# Nanobody substitutions against barrier to autointegration factor

An isoleucine at the start of a helix was the landmark of this site, offering both a hydrophobic side chain and an accessible backbone. It belonged to the target, barrier to autointegration factor from Panagrellus redivivus. All structures and outcomes here came from a predictive model rather than measurement, and real binding may differ.

Target: MGEKSVLALPGIGIAYGLRLIGDGYSKAYVLFGKFLILRQDKTQFILWLKQRFGISIYHATNTANCFKEWADQYM

Starting nanobody: EVQLQASGGGLVQAGGSLRLSCAASRSLSSFFAVGWYRQAPGKQRELVASIYNGGDTIYPDSVKGRFAISRDNAENTVYLQMNSLKPEDTAVYYCNTDDYRGREFWGQGTQVTVSS

Numbering is sequential along each chain, with no antibody scheme applied. The nanobody's Phe32, Tyr52 and Asp98 surrounded that isoleucine, the target's Ile57, while its Tyr37 and Glu104 engaged the target's Lys50. Each trial altered the incumbent, meaning the best design so far, and was compared with it.

## Trial 1: serine 50 to aspartate

Changing serine 50 to aspartate in CDR2 sent computed binding sharply down. The serine had only grazed the target's Ile57, and the variant had no reliable pose. A charge was probably costly so close to that hydrophobic side chain.

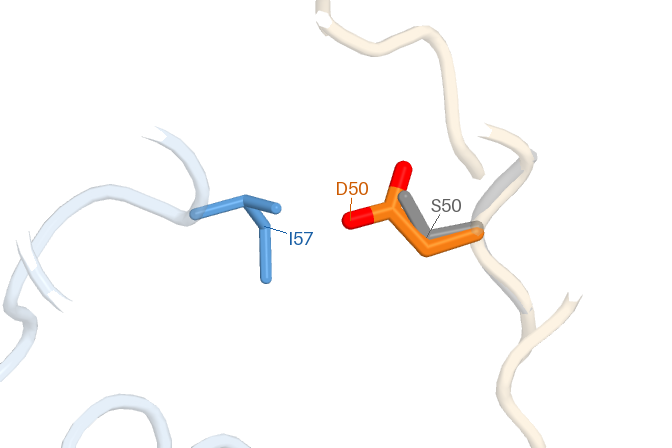
Serine 50 to aspartate, overlaid on the earlier pose near Ile57, with the old side chain gray, the new one orange and target residues blue. Dashes in these pictures mark polar contacts in a single prediction; the text counts only contacts that most of the models share.

## Trial 2: tyrosine 52 to phenylalanine

With tyrosine 52 to phenylalanine in CDR2, computed binding held about level, and the incumbent stayed. The tyrosine had rested against the target's Ile57 and Thr61, hydrogen bonding to the latter. Phenylalanine kept only the Ile57 contact, and the nanobody's Tyr37 lost its hydrogen bond to the target's Lys50. Neither bond appeared essential.

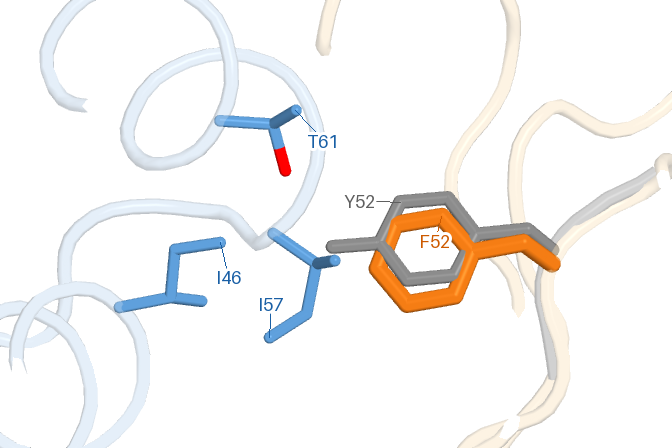
Tyrosine 52 to phenylalanine, with the target's Ile46, Ile57 and Thr61.

## Trial 3: phenylalanine 32 to isoleucine, glutamate 104 to aspartate

Pairing phenylalanine 32 to isoleucine in CDR1 with glutamate 104 to aspartate in CDR3 underperformed badly in silico. The ring had covered the target's Ile57, Tyr58 and Thr61, while the glutamate had formed a salt bridge with Lys50 and leaned on Ser56. No dependable pose remained. Lost aromatic surface or a shorter acid could each have been responsible.

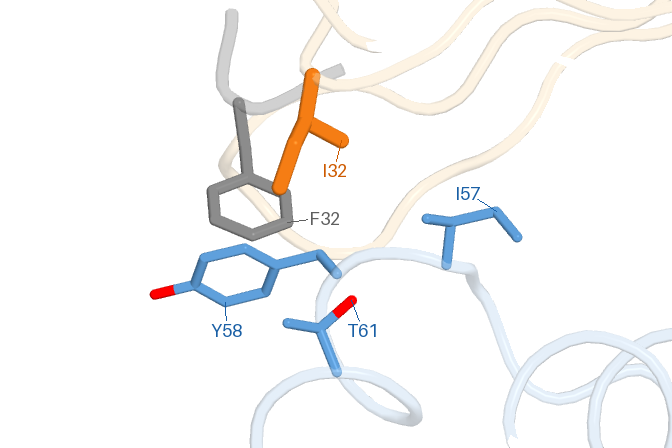
Phenylalanine 32 to isoleucine, with the target's Ile57, Tyr58 and Thr61.

## Trial 4: glycine 102 to arginine

Glycine 102 to arginine in CDR3 brought computed binding far down. The glycine had brushed the target's Ser56, Tyr58 and His59, and the variant could not be placed with confidence. There may have been no room for a side chain there.

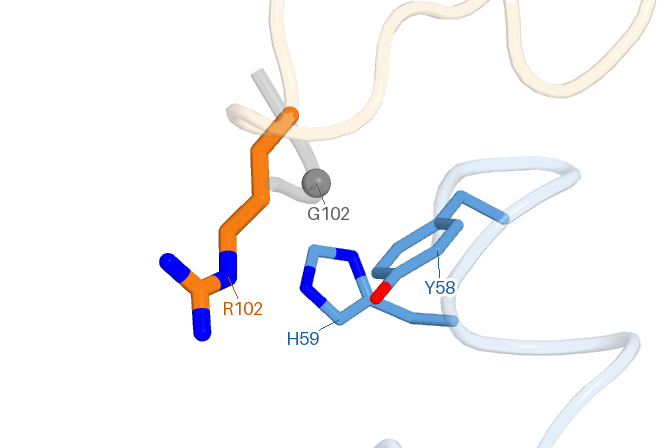
Glycine 102 to arginine, with the target's Tyr58 and His59.

## Trial 5: alanine 33 to lysine, isoleucine 58 to valine

The variant combining alanine 33 to lysine in CDR1 and isoleucine 58 to valine in CDR2 heavily underperformed in silico. The alanine had lightly touched the target's Ile57, and the isoleucine had packed against Thr43. The pose became uncertain, perhaps from a long charged residue crowding Ile57, from thinner packing at Thr43, or both.

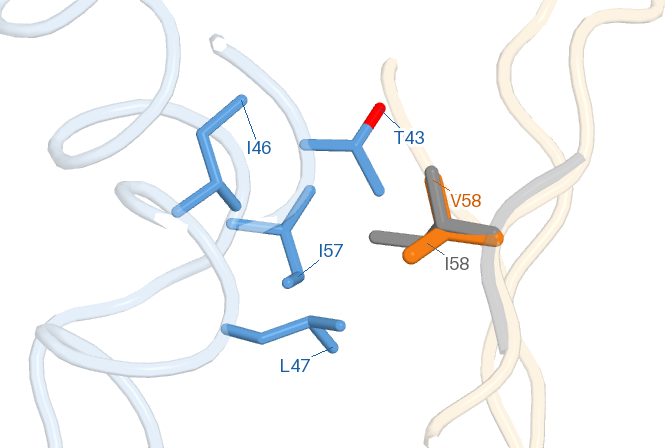
Isoleucine 58 to valine, overlaid on the earlier pose beside the target's Thr43, Ile46, Leu47 and Ile57.

## Trial 6: phenylalanine 32 to glycine, glycine 102 to lysine

Computed binding went steeply down with phenylalanine 32 to glycine plus glycine 102 to lysine. One substitution removed the ring over the target's Ile57, Tyr58 and Thr61, and the other added bulk and charge near Tyr58 and His59. No credible pose emerged, and the two effects could not be separated.

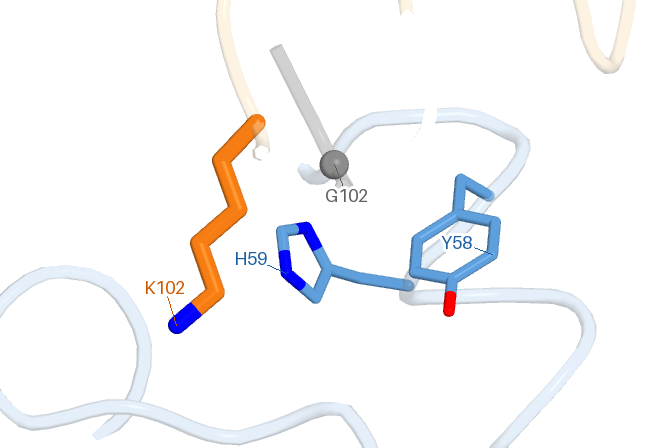
Glycine 102 to lysine, overlaid on the earlier pose beside the target's Tyr58 and His59.

## Trial 7: asparagine 53 to aspartate, threonine 57 to leucine

Together, asparagine 53 to aspartate and threonine 57 to leucine, both in CDR2, outperformed the incumbent in silico and were carried forward. Neither old residue had contacted the target consistently. The aspartate now just reached the target's Thr61, and the leucine skimmed Thr43.

More happened nearby. The nanobody's Tyr52 moved its hydrogen bond from the target's Thr61 to Thr43 and gained packing against Ile46. Its framework Leu47 made a backbone hydrogen bond to the target's Gln51, although the bond from Tyr37 to Lys50 disappeared. A subtle reseating may explain the gain, but neither substitution could be credited alone.

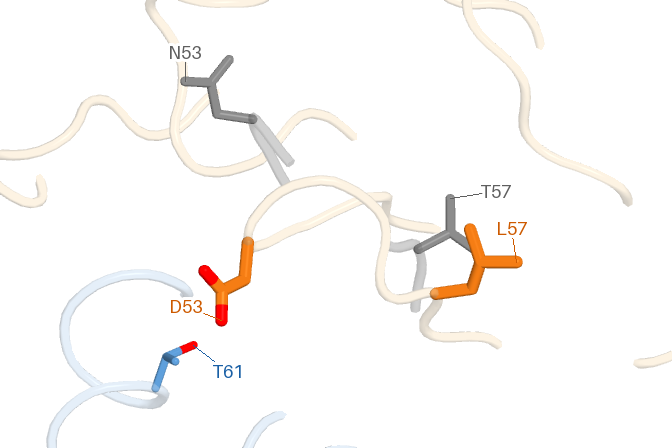
Threonine 57 to leucine and asparagine 53 to aspartate, with the target's Thr61.

## Trial 8: isoleucine 58 to valine

On its own, isoleucine 58 to valine drove computed binding far down. In the new incumbent, this isoleucine lay against the target's Thr43 and Leu47. Valine, only a carbon smaller, gave no trustworthy pose, suggesting that the patch needed the longer hydrophobic reach. This substitution might also have been enough to account for trial 5.

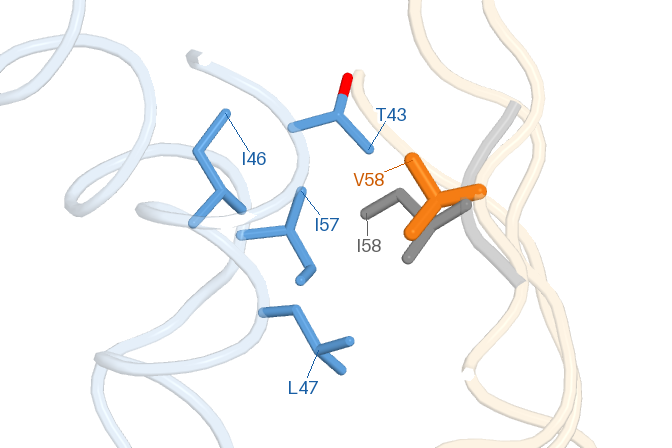
Isoleucine 58 to valine, overlaid on the earlier pose near the target's Thr43, Ile46, Leu47 and Ile57.

## Trial 9: aspartate 98 to threonine

Aspartate 98 to threonine in CDR3 underperformed in silico by a wide margin. The aspartate had packed against the target's Ile57 and hydrogen bonded to the backbone of Ile57 and Tyr58. The first turn of a helix exposes amide groups that suit a carboxylate. A short, neutral threonine probably could not cap them as well, and no firm pose was found.

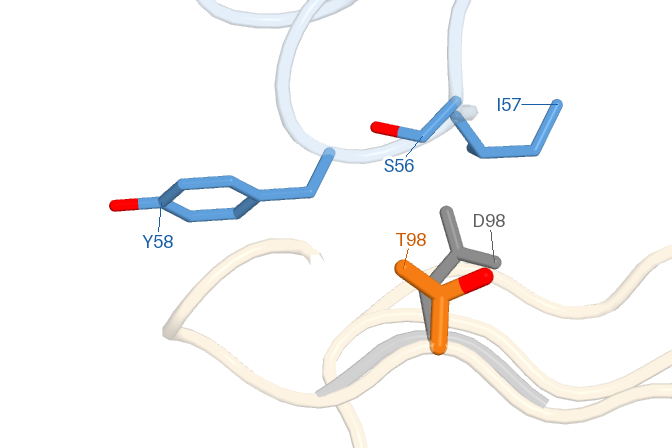
Aspartate 98 to threonine, overlaid on the earlier pose by the target's Ser56, Ile57 and Tyr58.

## Trial 10: glycine 102 to alanine

After glycine 102 to alanine, computed binding went a long way down. The light contact with the target's Ser56, Tyr58 and His59 gave way to an unresolved pose. Since a methyl group fared as poorly as arginine, charge was an unlikely common cause. Either space was very tight or the loop needed a backbone shape favoring glycine.

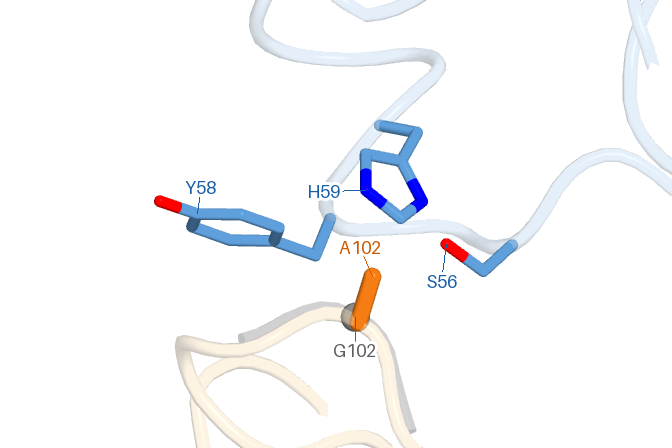
Glycine 102 to alanine, overlaid on the earlier pose by the target's Ser56, Tyr58 and His59.

## Trial 11: tyrosine 100 to leucine

The CDR3 substitution tyrosine 100 to leucine underperformed in silico. The tyrosine had made a backbone hydrogen bond to the target's Tyr58, which leucine only grazed. New packing between the nanobody's Asp98 and Tyr58 did not compensate. Because the lost bond involved the backbone, the ring may have helped indirectly by shaping the loop.

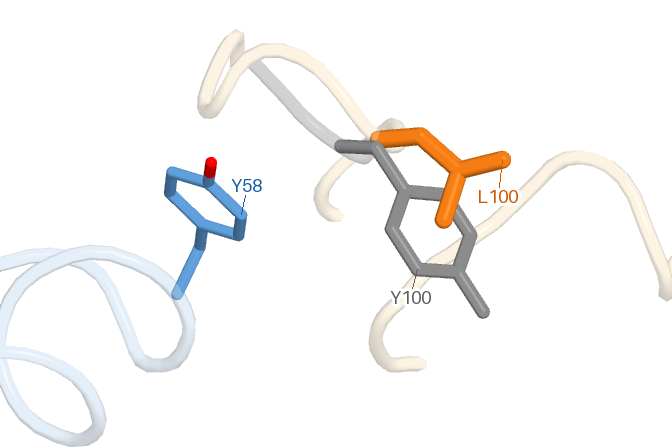
Tyrosine 100 to leucine, with the target's Tyr58.

## Trial 12: aspartate 98 to glutamate

Computed binding went up with aspartate 98 to glutamate, and this variant became the incumbent. Glutamate kept the packing against the target's Ile57 and the hydrogen bonds to the Ile57 and Tyr58 backbone, and added packing against Ser56. The nanobody's Tyr37 also regained its bond to Lys50. The extra methylene plausibly let the carboxylate cap the helix from a more comfortable distance.

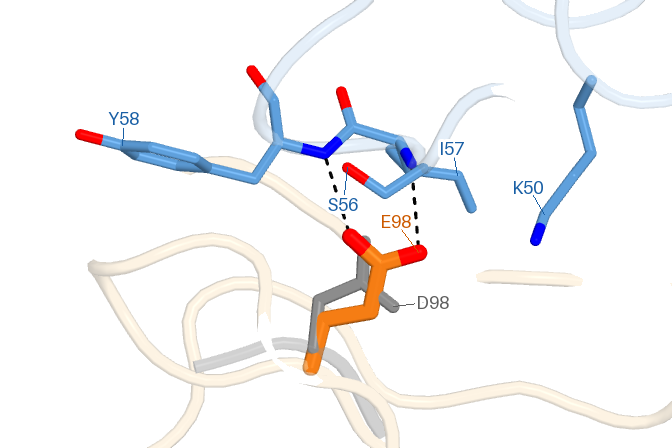
Aspartate 98 to glutamate, with the target's Lys50, Ser56, Ile57 and Tyr58.

## Trial 13: glutamate 98 to tyrosine

Taking glutamate 98 to tyrosine pushed computed binding sharply down. The nanobody adopted a different pose, in which the tyrosine hydrogen bonded to the target's Asp41 and lay against Asp41, Thr43 and Gln44. The glutamate's contacts with Ser56, Ile57 and Tyr58 were gone. As with threonine, losing the carboxylate seemed to undo the anchor.

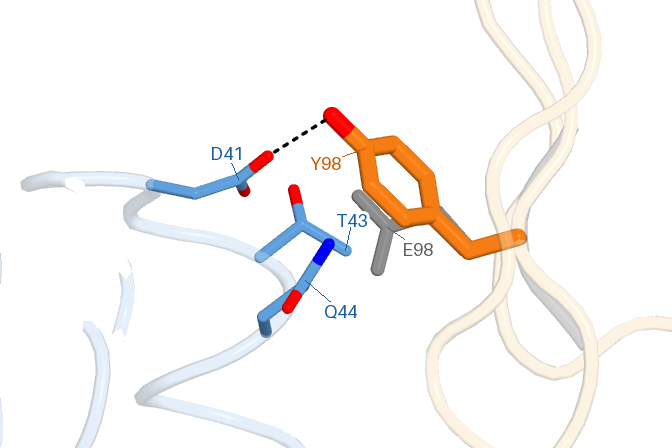
Glutamate 98 to tyrosine, with the old nanobody overlaid on the new pose beside the target's Asp41, Thr43 and Gln44.

## Trial 14: serine 50 to valine

With serine 50 to valine, the design underperformed in silico. Valine packed against the target's Ile57, which serine had hardly reached, but the nanobody's Ala33 lost its own packing there. Its Tyr52 switched hydrogen bonds from Thr43 back to Thr61, and its Tyr37 let go of Lys50. Taken with the aspartate result, this suggested a spot with little tolerance for added bulk or charge.

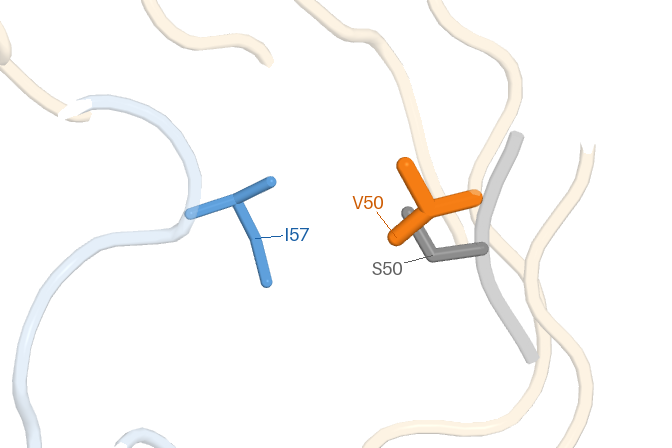
Serine 50 to valine, with the target's Ile57.

## Trial 15: isoleucine 58 to serine

Computed binding went far down for isoleucine 58 to serine. No convincing pose survived the removal of the side chain lying against the target's Thr43 and Leu47. Like valine, the small polar serine presumably left that patch underfilled.

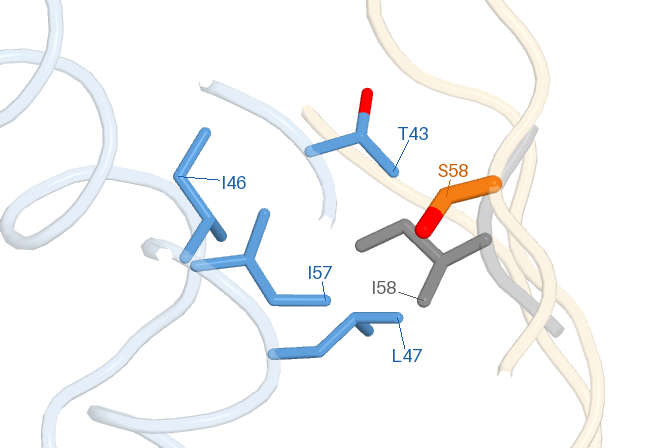
Isoleucine 58 to serine, overlaid on the earlier pose near the target's Thr43, Ile46, Leu47 and Ile57.

## Trial 16: tyrosine 52 to lysine

Tyrosine 52 to lysine left computed binding essentially unchanged, and the incumbent was retained. Lysine gave up the hydrogen bond to the target's Thr43 and the packing against Ile46, but still touched Ile57, probably through its hydrocarbon stem. All three residues tried here shared that contact, which may have been enough.

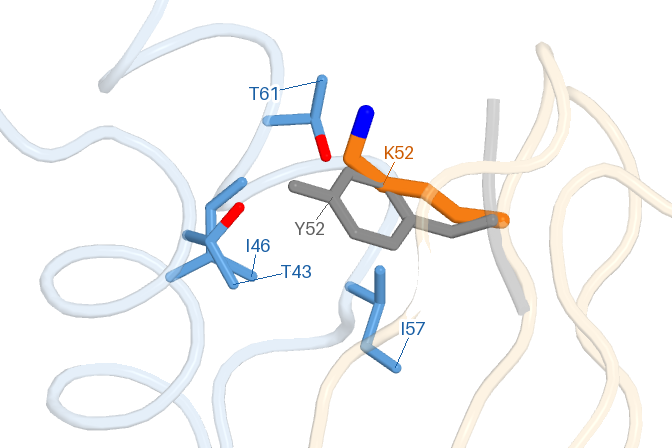
Tyrosine 52 to lysine, with the target's Thr43, Ile46, Ile57 and Thr61.

## The final design

The best design came from trial 12 and carried asparagine 53 to aspartate, threonine 57 to leucine and aspartate 98 to glutamate. It far outperformed the start in silico, with moderate confidence in its predicted interface.

Final nanobody: EVQLQASGGGLVQAGGSLRLSCAASRSLSSFFAVGWYRQAPGKQRELVASIYDGGDLIYPDSVKGRFAISRDNAENTVYLQMNSLKPEDTAVYYCNTEDYRGREFWGQGTQVTVSS

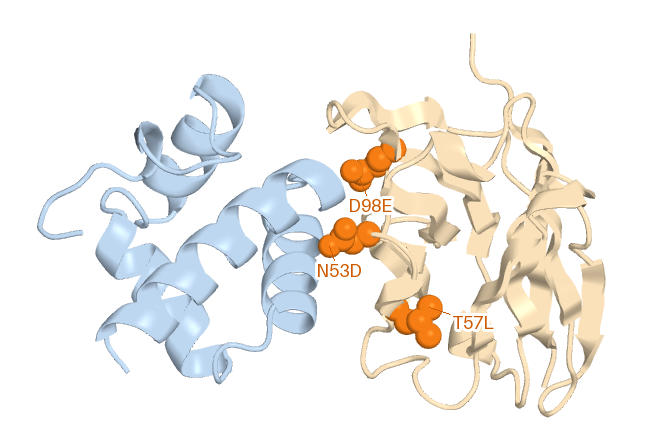
The final complex, with the target pale blue, the nanobody pale orange and the substituted side chains as orange spheres.

## What this target wants from a binder

The predictions favored an acid at nanobody position 98, preferably glutamate, capping the target's backbone at Ile57 and Tyr58. They also favored isoleucine at 58 against the target's Thr43 and Leu47, glycine at 102, serine at 50 and tyrosine at 100. Asp53 and Leu57 in the nanobody were favored as a pair, while position 52 accepted varied side chains that reached the target's Ile57.

The nanobody's Phe32 and Ala33 packed around that isoleucine, and its Glu104 and Tyr37 met the target's Lys50. Keeping them looked prudent, although none was tested alone.

The predictions argued against a neutral residue at 98, a smaller one at 58, any side chain at 102, and extra bulk or charge at 50.